# Antibody Fv variants against an archaeal dUTPase

The starting design was an antibody Fv whose heavy chain (HC) and light chain (LC) both reached the target, deoxyuridine 5'-triphosphate nucleotidohydrolase from a Candidatus Bathyarchaeota archaeon. All structures and binding outcomes here were computed, and none was measured.

Target sequence: MIWSGEEVMKWIKSLLGSRIIPQPNGIDLTVAEIYTFASSGKISINSRKLPKYRKLEGTEWHLPPGGYLVRYGEWIKIPPNAVGLVLPRSSLLRMGAMLYTALWDSGYEGRGIGLLHVINPNGIFLEKGTRIAQIIFVSARSEKLYEGMWKGEGTSSS

Starting design: VH: QVQLVQSGAEVKKPGSSVKVSCKASGGNFGEAIYSWVRQAPGQGLEWMGGINPIFGEINYAQKFQGRVTITADESTSTAYMELSSLRSEDTAVYYCARGEDEGMGLNPFDVWGQGTMVTVSS VL: QSVLTQPPSVSGAPGQRVTISCTGGNSDDFDGPSFHWYQQLPGAAPKLLIYGNIIRASGVPDRFSGSQSGTSASLAITGLQADDEADYYCQSFDVRSETWFFGGGTQLTVL

Computed backbone of the complex, before any changes:
């Protein structure tokens, strides 16, 4: 089941001092920080190396076409009986941009990040604190999988 | 296997500064948060601040704001803590600790350095 | 502003069960803060025992366990051993200030 926005809002706090207003089934997420990619990255079977990021300064940004890393202005705690999904708001899509995120596992706590893809050849303008995404919670039984991994973690009994 | 090795003990005079180093080995330096925790003789643990090298983000405990500077050098895999305007009550063991995200964003301090004794006396 | 309160000391006989409480943390947090627990043996650096309220760190025996209810957390040690004699610290994160806080510590004595 998808949770109501009022249920979701209990698990989200604004770090920017913004008012949290529930949507019918979710909570909007704001943009707090934007980064460009400053080096290549590597993913291999047994290793990875993240690219370097360069933070864009200021509170107003004119973004030419390209990929950007964004950090949201909210602290998010995913309940143990749900997972989180993040979708771009329609206003962002109508500006010619897309926002990609990973699945938010049960029990995750922290600030989220997303990949902002500016497709509009004329770029877009964003201001810090603008709502760009919405998070929803979906009920899940990840507690069984989590407990299994946790019990398997005891294999380091030496 | 990640290890944190700190610089050696120091004896300092009041009003001076100390800079303690913490060299990480056996892991990806830029993918963890490095914190500094001190413990005065016979006292508990006190978090001073930390750095997230991925985002260049630094946070300080309010008590130390203005006196502590935390930095990181990715090329040498070393974090630093500098405490200025030293007083006798700054006599303590200073630990560096590493928090790695294990997929839940909780960042427990899972690796600790051996500690660096800093003695402030006249 | 987070304040974590632990009892200054607890004691138990070998083989018994003891619990160490930790109360406090930011009351604005969701269903309570997430707690981490550390053991500090005499003369040693702290060692992670429990994180995320309930998850044992690698190499920690299952006689150590954690729980959380509201703004309170508890560390339980069963089958108490002489080697468990140490100081124990709880820790939480304050979301608004993005800072960490430790409890005052609990000295465990094995009688």
């Amino acid at each position: 089941m998808i949770w109501s926005g009022e249920e979701v809002m209990k698990w989200i706090k604004s770090l920017l001092g913004s008012r949290i207003i529930p949507q019918p089934n979710g909570i909007d997420l704001t943009v707090a920080e934007i980064y460009t990619f400053a080096s290549s990255g590597k993913i291999s079977i047994n290793s990875r190396k993240l690219p370097k990021y360069r933070k864009l300064e200021g509170t107003e940004w004119h973004l030419p076409p390209g990929g950007y890393l964004v950090r949201y202005g909210e602290w998010i705690k995913i309940p143990p009986n749900a997972v989180g999904l993040v979708l771009p708001r329609s206003s962002l899509l109508r500006m010619g941009a897309m926002l990609y995120t990973a699945l938010w596992d049960s029990g995750y706590e922290g600030r989220g990040i997303g990949l902002l893809h500016v497709i509009n050849p004329n770029g877009i303008f964003l201001e810090k604190g603008t709502r760009i995404a919405q998070i929803i919670f979906v009920s899940a039984r990840s507690e069984k999988l989590y407990e299994g991994m946790w019990k398997g973690e005891g294999t380091s009994s030496s | 296997q990640v290890q944190l090795v700190q610089s050696g003990a120091e004896v300092k005079k009041p009003g001076s500064s100390v800079k303690v180093s913490c060299k990480a080995s056996g892991g990806n330096f830029g993918e963890a948060i490095y914190s500094w925790v001190r413990q005065a003789p016979g006292q508990g643990l006190e978090w001073m601040g930390g750095i997230n090298p991925i985002f260049g983000e630094i946070n300080y405990a309010q008590k130390f704001q203005g006196r502590v500077t935390i930095t990181a050098d990715e090329s040498t895999s070393t974090a630093y803590m500098e405490l200025s305007s030293l007083r006798s009550e700054d006599t303590a063991v200073y630990y560096c600790a590493r928090g790695e995200d294990e997929g839940m964003g909780l960042n427990p301090f899972d690796v600790w350095g051996q500690g660096t004794m800093v003695t402030v006396s006249s | 502003q987070s304040v974590l309160t632990q009892p200054p000391s607890v004691s138990g006989a070998p083989g018994q069960r003891v619990t160490i409480s930790c109360t406090g943390g930011n009351s604005d947090d969701f269903d309570g803060p997430s707690f981490h627990w550390y053991q500090q043996l005499p003369g040693a650096a702290p060692k992670l025992l429990i994180y995320g309220n309930i998850i044992r760190a690698s190499g920690v025996p299952d006689r150590f366990s954690g729980s959380q209810s509201g703004t309170s957390a508890s560390l339980a040690i069963t089958g108490l051993q002489a080697d468990d004699e140490a100081d124990y610290y709880c820790q939480s994160f304050d979301v608004r200030s993005e800072t960490w806080f430790f409890g005052g510590g609990t000295q465990l004595t094995v009688l």

Binder residues are marked HC or LC and numbered sequentially along each chain, not by an antibody scheme. Unmarked residues belong to the target.

In CDR-H2, HC Phe55 lay against Tyr35, Tyr53, Leu69 and Arg71, while HC Glu57 formed salt bridges with Arg71 and Arg111. CDR-H3 ran alongside Gly107 and Glu109. In CDR-L1, LC Phe30 sat among Trp11, Lys13, Trp75 and Lys77, and CDR-L3 also leaned on Trp75. Each variant was made from and compared with the baseline, the best design up to that point.

## HC Glu31→Asn, HC Phe55→Tyr, LC Val95→Ile

For these changes, predicted binding was far lower, and the baseline stayed. HC Glu31 had formed a salt bridge with Arg48, which neutral Asn cannot do. The other changes added a hydroxyl near Tyr35 and a methylene near Trp75. No reliable pose emerged, and the effects could not be separated.

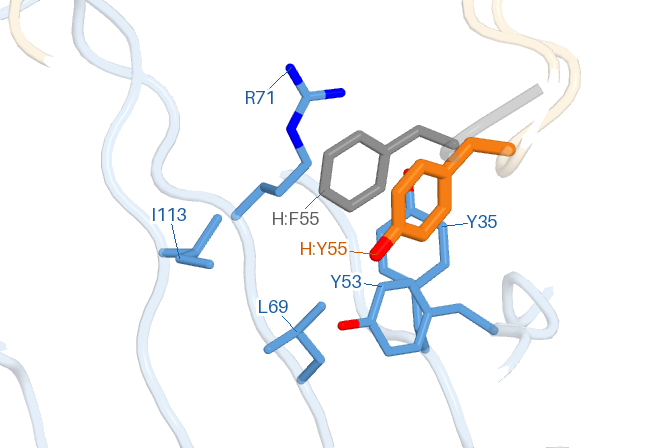
HC Phe55→Tyr overlaid on the baseline pose near Tyr35, Tyr53, Leu69 and Arg71, with the old side chain gray, the new one orange and target residues blue. Each close-up shows one of several predicted models, with close polar atoms joined by dashes; the text goes by what most predictions agree on, which may be fewer bonds.

## HC Ile54→Phe, HC Gly103→Ser

This variant's modelled binding was much weaker than the baseline's. HC Ile54 had rested on Tyr53, and HC Gly103 had grazed Tyr108. Both replacements were larger, so crowding was possible, but the model placed the variant too uncertainly to show it.

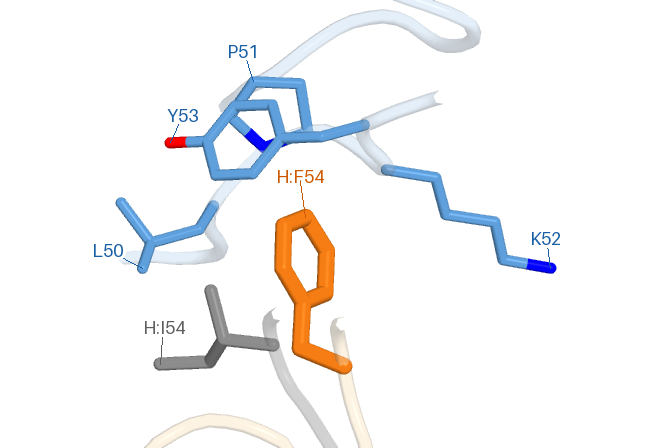
HC Ile54→Phe overlaid on the baseline pose, with Leu50, Pro51, Lys52 and Tyr53.

## HC Phe55→Tyr, LC Phe30→Tyr

These changes were predicted to make a far looser binder, with no dependable pose. Each put a hydroxyl on a well-packed ring, HC Phe55 by Tyr35 and LC Phe30 by Trp11 and Trp75. An enclosed hydroxyl generally needs room and a hydrogen-bond partner, which either site may have lacked in this design.

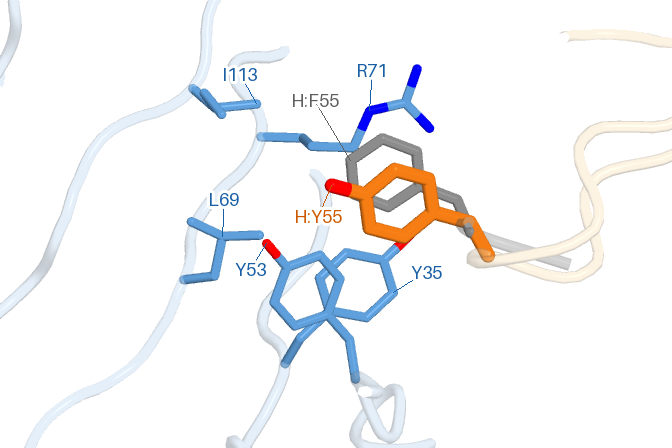
HC Phe55→Tyr overlaid on the baseline pose, with Tyr35, Tyr53, Leu69 and Arg71.

## LC Ser58→Ala, LC Arg96→Gln

For this pair, computed binding fell sharply, and the pose became uncertain. LC Ser58 in CDR-L2 had made no consistent target contact, and LC Arg96 in CDR-L3 had only brushed Ser14. Those contacts did not explain the loss.

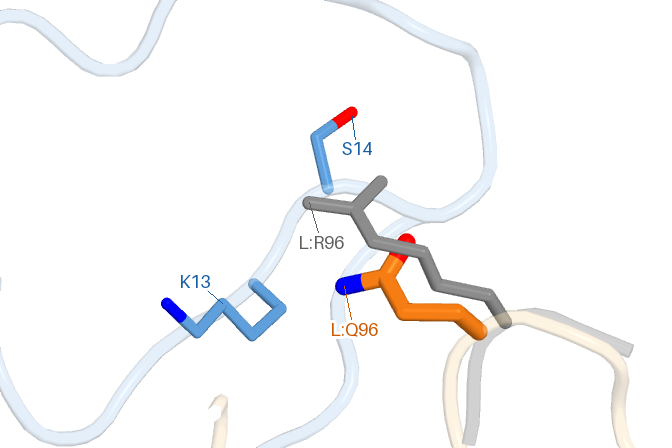
LC Arg96→Gln overlaid on the baseline pose, with Lys13 and Ser14.

## LC Asp31→Asn, LC Glu98→Pro

This variant's predicted binding was on par with the baseline's, and it was not carried forward. LC Asn31 gave up the aspartate's salt bridge with Lys77 but stayed on Trp11 and hydrogen-bonded to the Lys10 backbone. LC Pro98 lost the glutamate's faint contacts with Leu15 and Arg111. The pose shifted, pairing HC Glu74 with Lys52 and bringing HC Met104 against Trp104, so gains may have offset losses.

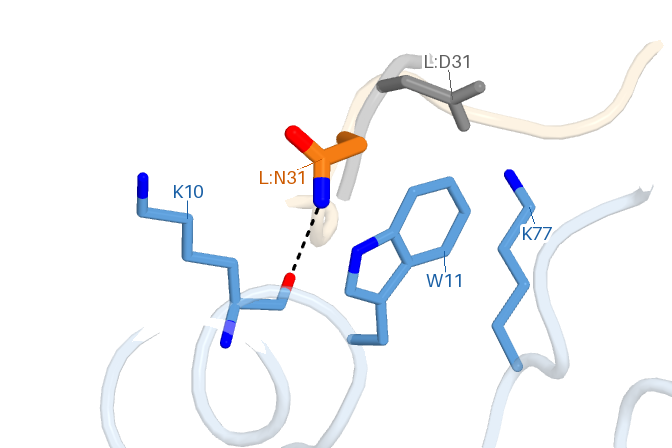
LC Asp31→Asn, with Lys10, Trp11 and Lys77.

## HC Gly103→Asp, LC Ser34→Val

These changes were expected to loosen binding greatly, and no credible pose was found. LC Ser34 had hydrogen-bonded to Glu109, a bond that a valine side chain cannot make. HC Asp103 also brought a negative charge near that glutamate, so either change might have cost something.

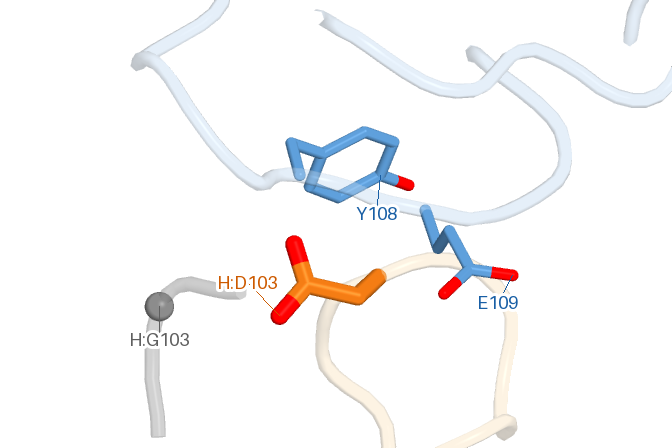
HC Gly103→Asp overlaid on the baseline pose, with Tyr108 and Glu109.

## HC Gly105→Asn, LC Phe30→Asp

For this combination, modelled binding was far lower. HC Gly105 had only skimmed Tyr108 and Glu109, whereas LC Phe30 had packed against tryptophans and lysines. A short, charged Asp cannot replace that surface. This made it the likelier cause, though there was no trustworthy pose to check.

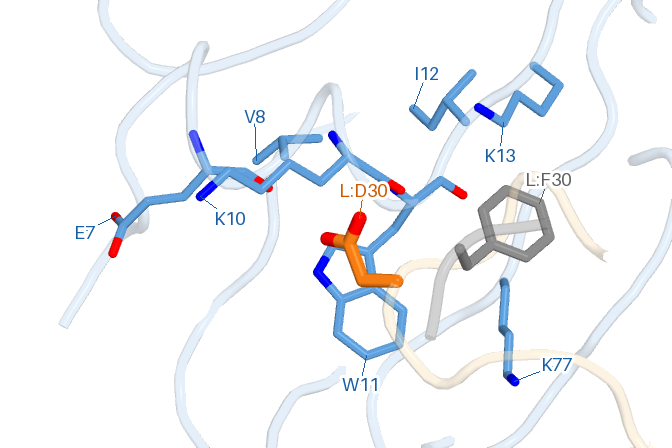
LC Phe30→Asp overlaid on the baseline pose, with Lys10, Trp11, Lys13 and Lys77.

## HC Phe55→Tyr, LC Phe30→Tyr, LC Glu98→Gln

Computed binding for this variant was much weaker than the baseline's. It repeated the earlier tyrosine pair and neutralized LC Glu98, which had lain at the fringe by Leu15 and Arg111. Removing that charge did not restore a reliable pose.

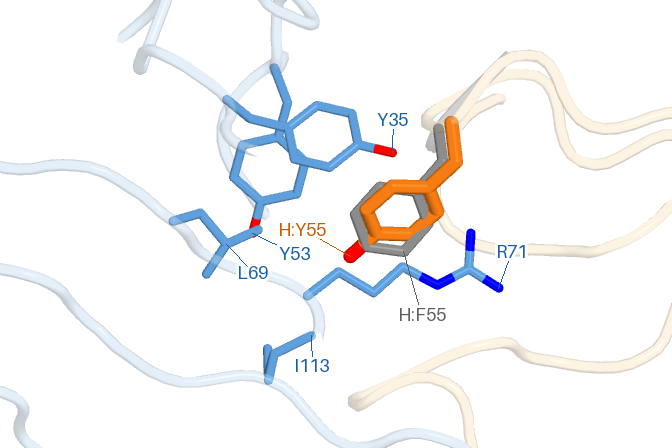
HC Phe55→Tyr, with Tyr35, Tyr53, Leu69 and Arg71.

## HC Phe55→Ile, HC Gly105→Asn, LC Asp28→Glu

These changes gave a far looser predicted binder that could not be placed with confidence. HC Ile55 lacked the flat ring that had lain against Tyr35 and Tyr53, a plausible loss. LC Asp28 had bonded to Lys13 through its backbone, which Glu could in principle still do. A contribution from HC Asn105, near Glu109, could not be excluded.

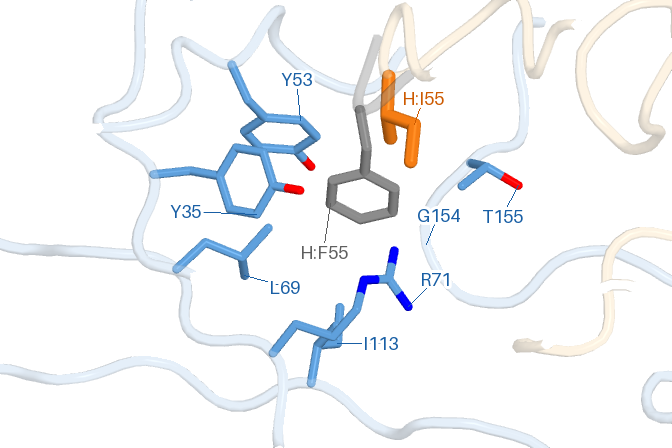
HC Phe55→Ile, with Tyr35, Tyr53, Leu69 and Arg71.

## HC Leu106→Pro, LC Ile55→Asn, LC Val95→Ile

For these changes, predicted binding was higher, and the variant became the baseline. The pose shifted. HC Pro106 packed against Trp75, where the leucine had touched Glu109, and the larger LC Ile95 kept Trp75 while also reaching Lys13. LC Asn55 gave up the isoleucine's contacts with Tyr146 and Trp150.

HC Gly103 and HC Gly105 now made backbone-to-backbone hydrogen bonds with Glu109, and HC Met104 touched Glu147. Meanwhile, the bonds from LC Gly32 to Lys77 and from LC Ser34 to Glu109 disappeared. Proline restricts the backbone and may have shaped CDR-H3 for the new pairing, but no change was tested alone.

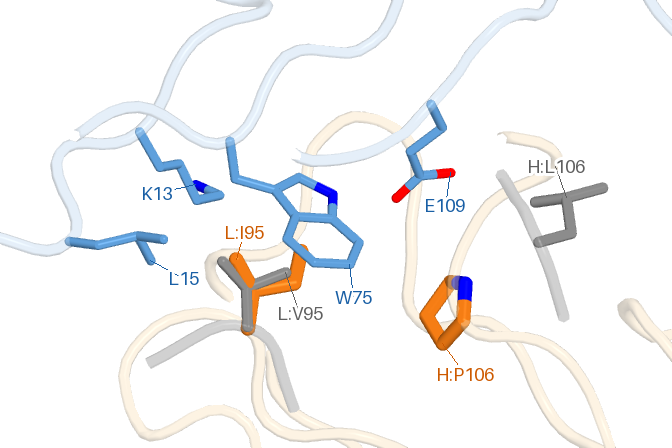
LC Val95→Ile and HC Leu106→Pro, with Lys13, Leu15, Trp75 and Glu109.

## HC Phe55→Tyr, LC Glu98→Arg

This variant's modelled binding was stronger than the baseline's, and both changes were carried forward. HC Tyr55 kept the packing on Tyr35, Tyr53 and Arg71, lost Leu69, and gained a backbone hydrogen bond with Tyr35. LC Arg98 lay against Leu15, which the glutamate had only grazed, although it put a positive charge near Arg111. LC Asp28 gained a salt bridge with Lys13, and HC Glu57 no longer sat close to the like-charged Glu33.

HC Tyr55 had appeared earlier only in much weaker variants. Its effect presumably depended on the accompanying changes or the shifted pose.

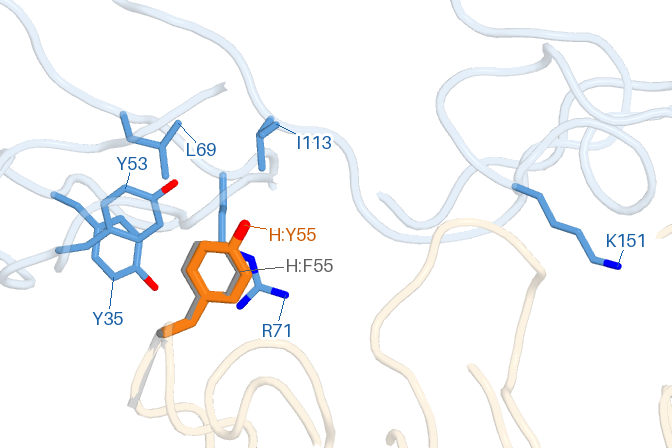
HC Phe55→Tyr, with Tyr35, Tyr53, Leu69 and Arg71.

## HC Glu31→His, HC Tyr55→Ser

These changes were predicted to loosen binding greatly, leaving the pose unresolved. Histidine could not reproduce the salt bridge between HC Glu31 and Arg48, and serine was too small to span Tyr35, Tyr53 and Arg71. Both losses probably mattered, in unknown proportions.

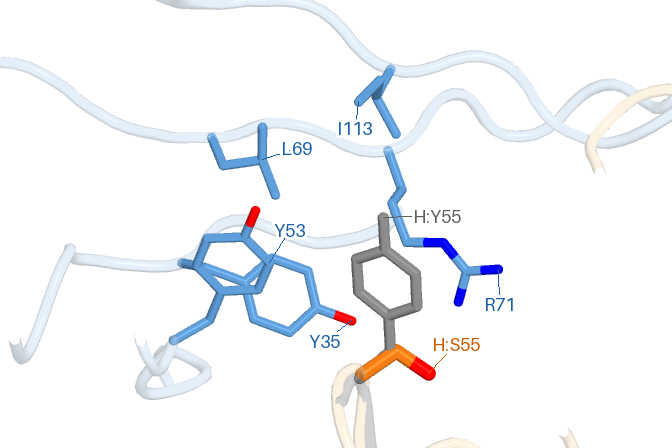
HC Tyr55→Ser overlaid on the baseline pose, with Tyr35, Tyr53, Leu69 and Arg71.

## LC Phe30→Glu, LC Ile95→Phe

For this pair, computed binding was far lower, again without a dependable pose. LC Phe30 had by now also reached Ile12 and Glu109, so glutamate would remove broad packing and add charge beside another acid. A ring replacing LC Ile95 may also have crowded Lys13 and Trp75.

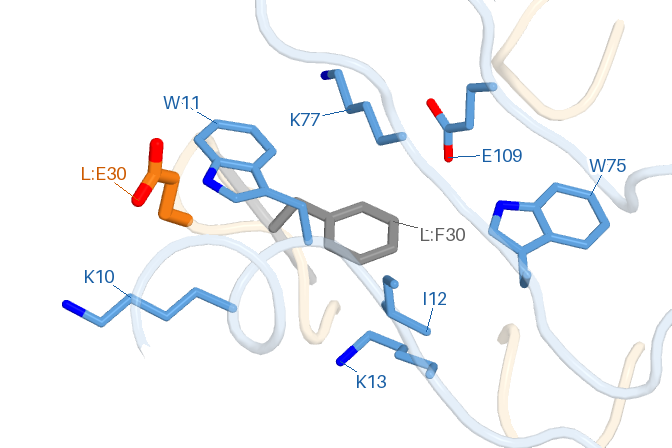
LC Phe30→Glu overlaid on the baseline pose, with Trp11, Lys13, Trp75, Lys77 and Glu109.

## HC Met104→Lys, HC Gly105→His

This variant's predicted binding roughly matched the baseline's, and the baseline was retained. HC Met104 had only brushed Glu109, while the lysine packed against Tyr146 and hydrogen-bonded to its backbone. HC His105 lost the glycine's backbone bond with Glu109, and HC Asn28 gained a bond to the Arg48 backbone. The exchange appeared to balance out.

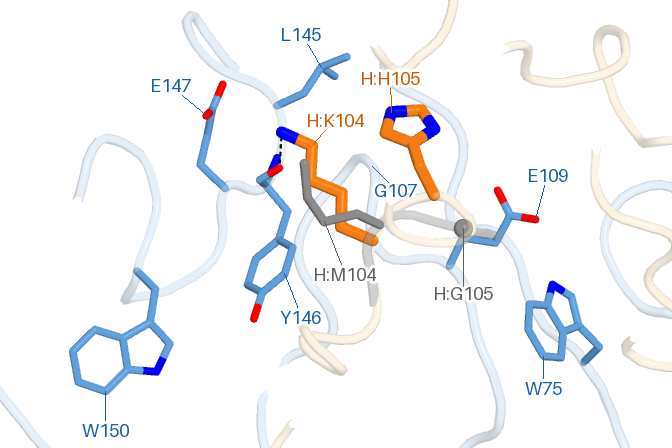
HC Met104→Lys and HC Gly105→His, with Glu109, Tyr146, Glu147 and Trp150.

## LC Phe30→Trp, LC Asp31→Gln

These changes made a far looser binder in the prediction. LC Trp30 kept Trp11, Lys13, Trp75 and Lys77 but lost Ile12 and Glu109. LC Gln31 stayed on Trp11 without the Lys77 salt bridge. Although LC Gly32 regained its bond to Lys77, HC Tyr55 lost its bond with Tyr35, LC Ile95 left Lys13, and HC Glu57 again neared Glu33. Losing the same salt bridge had been tolerated earlier, which suggested that the larger side chains fitted poorly.

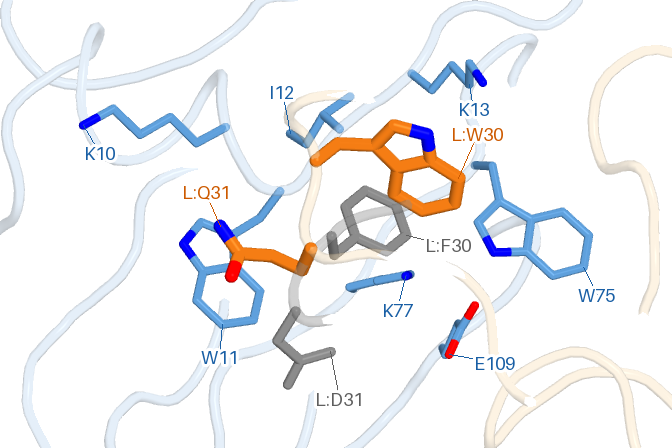
LC Phe30→Trp and LC Asp31→Gln, with Trp11, Ile12, Lys13, Trp75, Lys77 and Glu109.

## The best design and what the target favors

The best design carried HC Phe55→Tyr, HC Leu106→Pro, LC Ile55→Asn, LC Val95→Ile and LC Glu98→Arg. Its interface was modelled with confidence, and its predicted binding was far stronger than the starting design's.

Final design: VH: QVQLVQSGAEVKKPGSSVKVSCKASGGNFGEAIYSWVRQAPGQGLEWMGGINPIYGEINYAQKFQGRVTITADESTSTAYMELSSLRSEDTAVYYCARGEDEGMGPNPFDVWGQGTMVTVSS VL: QSVLTQPPSVSGAPGQRVTISCTGGNSDDFDGPSFHWYQQLPGAAPKLLIYGNINRASGVPDRFSGSQSGTSASLAITGLQADDEADYYCQSFDIRSRTWFFGGGTQLTVL

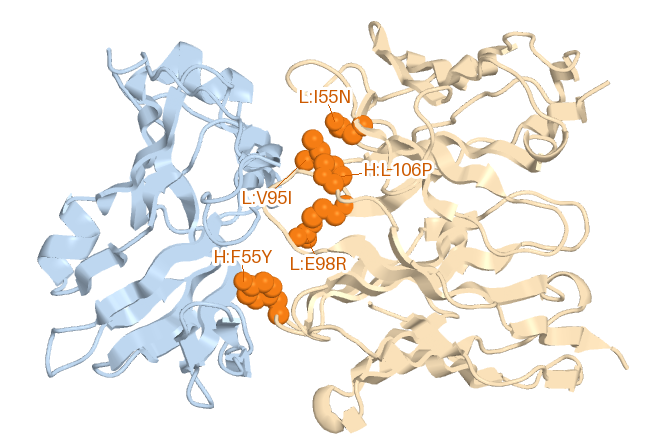
The whole final complex, with the target pale blue, the binder pale orange and the side chains that differ from the start as orange spheres.

The predictions favored two aromatic anchors: LC Phe30 among Trp11, Lys13, Trp75 and Lys77, and HC Tyr55 or HC Phe55 against Tyr35, Tyr53 and Arg71. Nonpolar LC Phe93, LC Ile95 and HC Pro106 suited Trp75, while HC Gly103 and HC Gly105 met Glu109 through their backbones. Acidic side chains matched the target's basic ones: HC Glu31 with Arg48, HC Glu57 with Arg71 and Arg111, LC Asp28 with Lys13 and, less critically, LC Asp31 with Lys77.

The predictions argued against replacing LC Phe30, even with another aromatic, removing the ring from HC Tyr55, removing the charge from HC Glu31, or giving HC Gly103 a side chain. Every variant combined several changes, so these preferences remained inferences.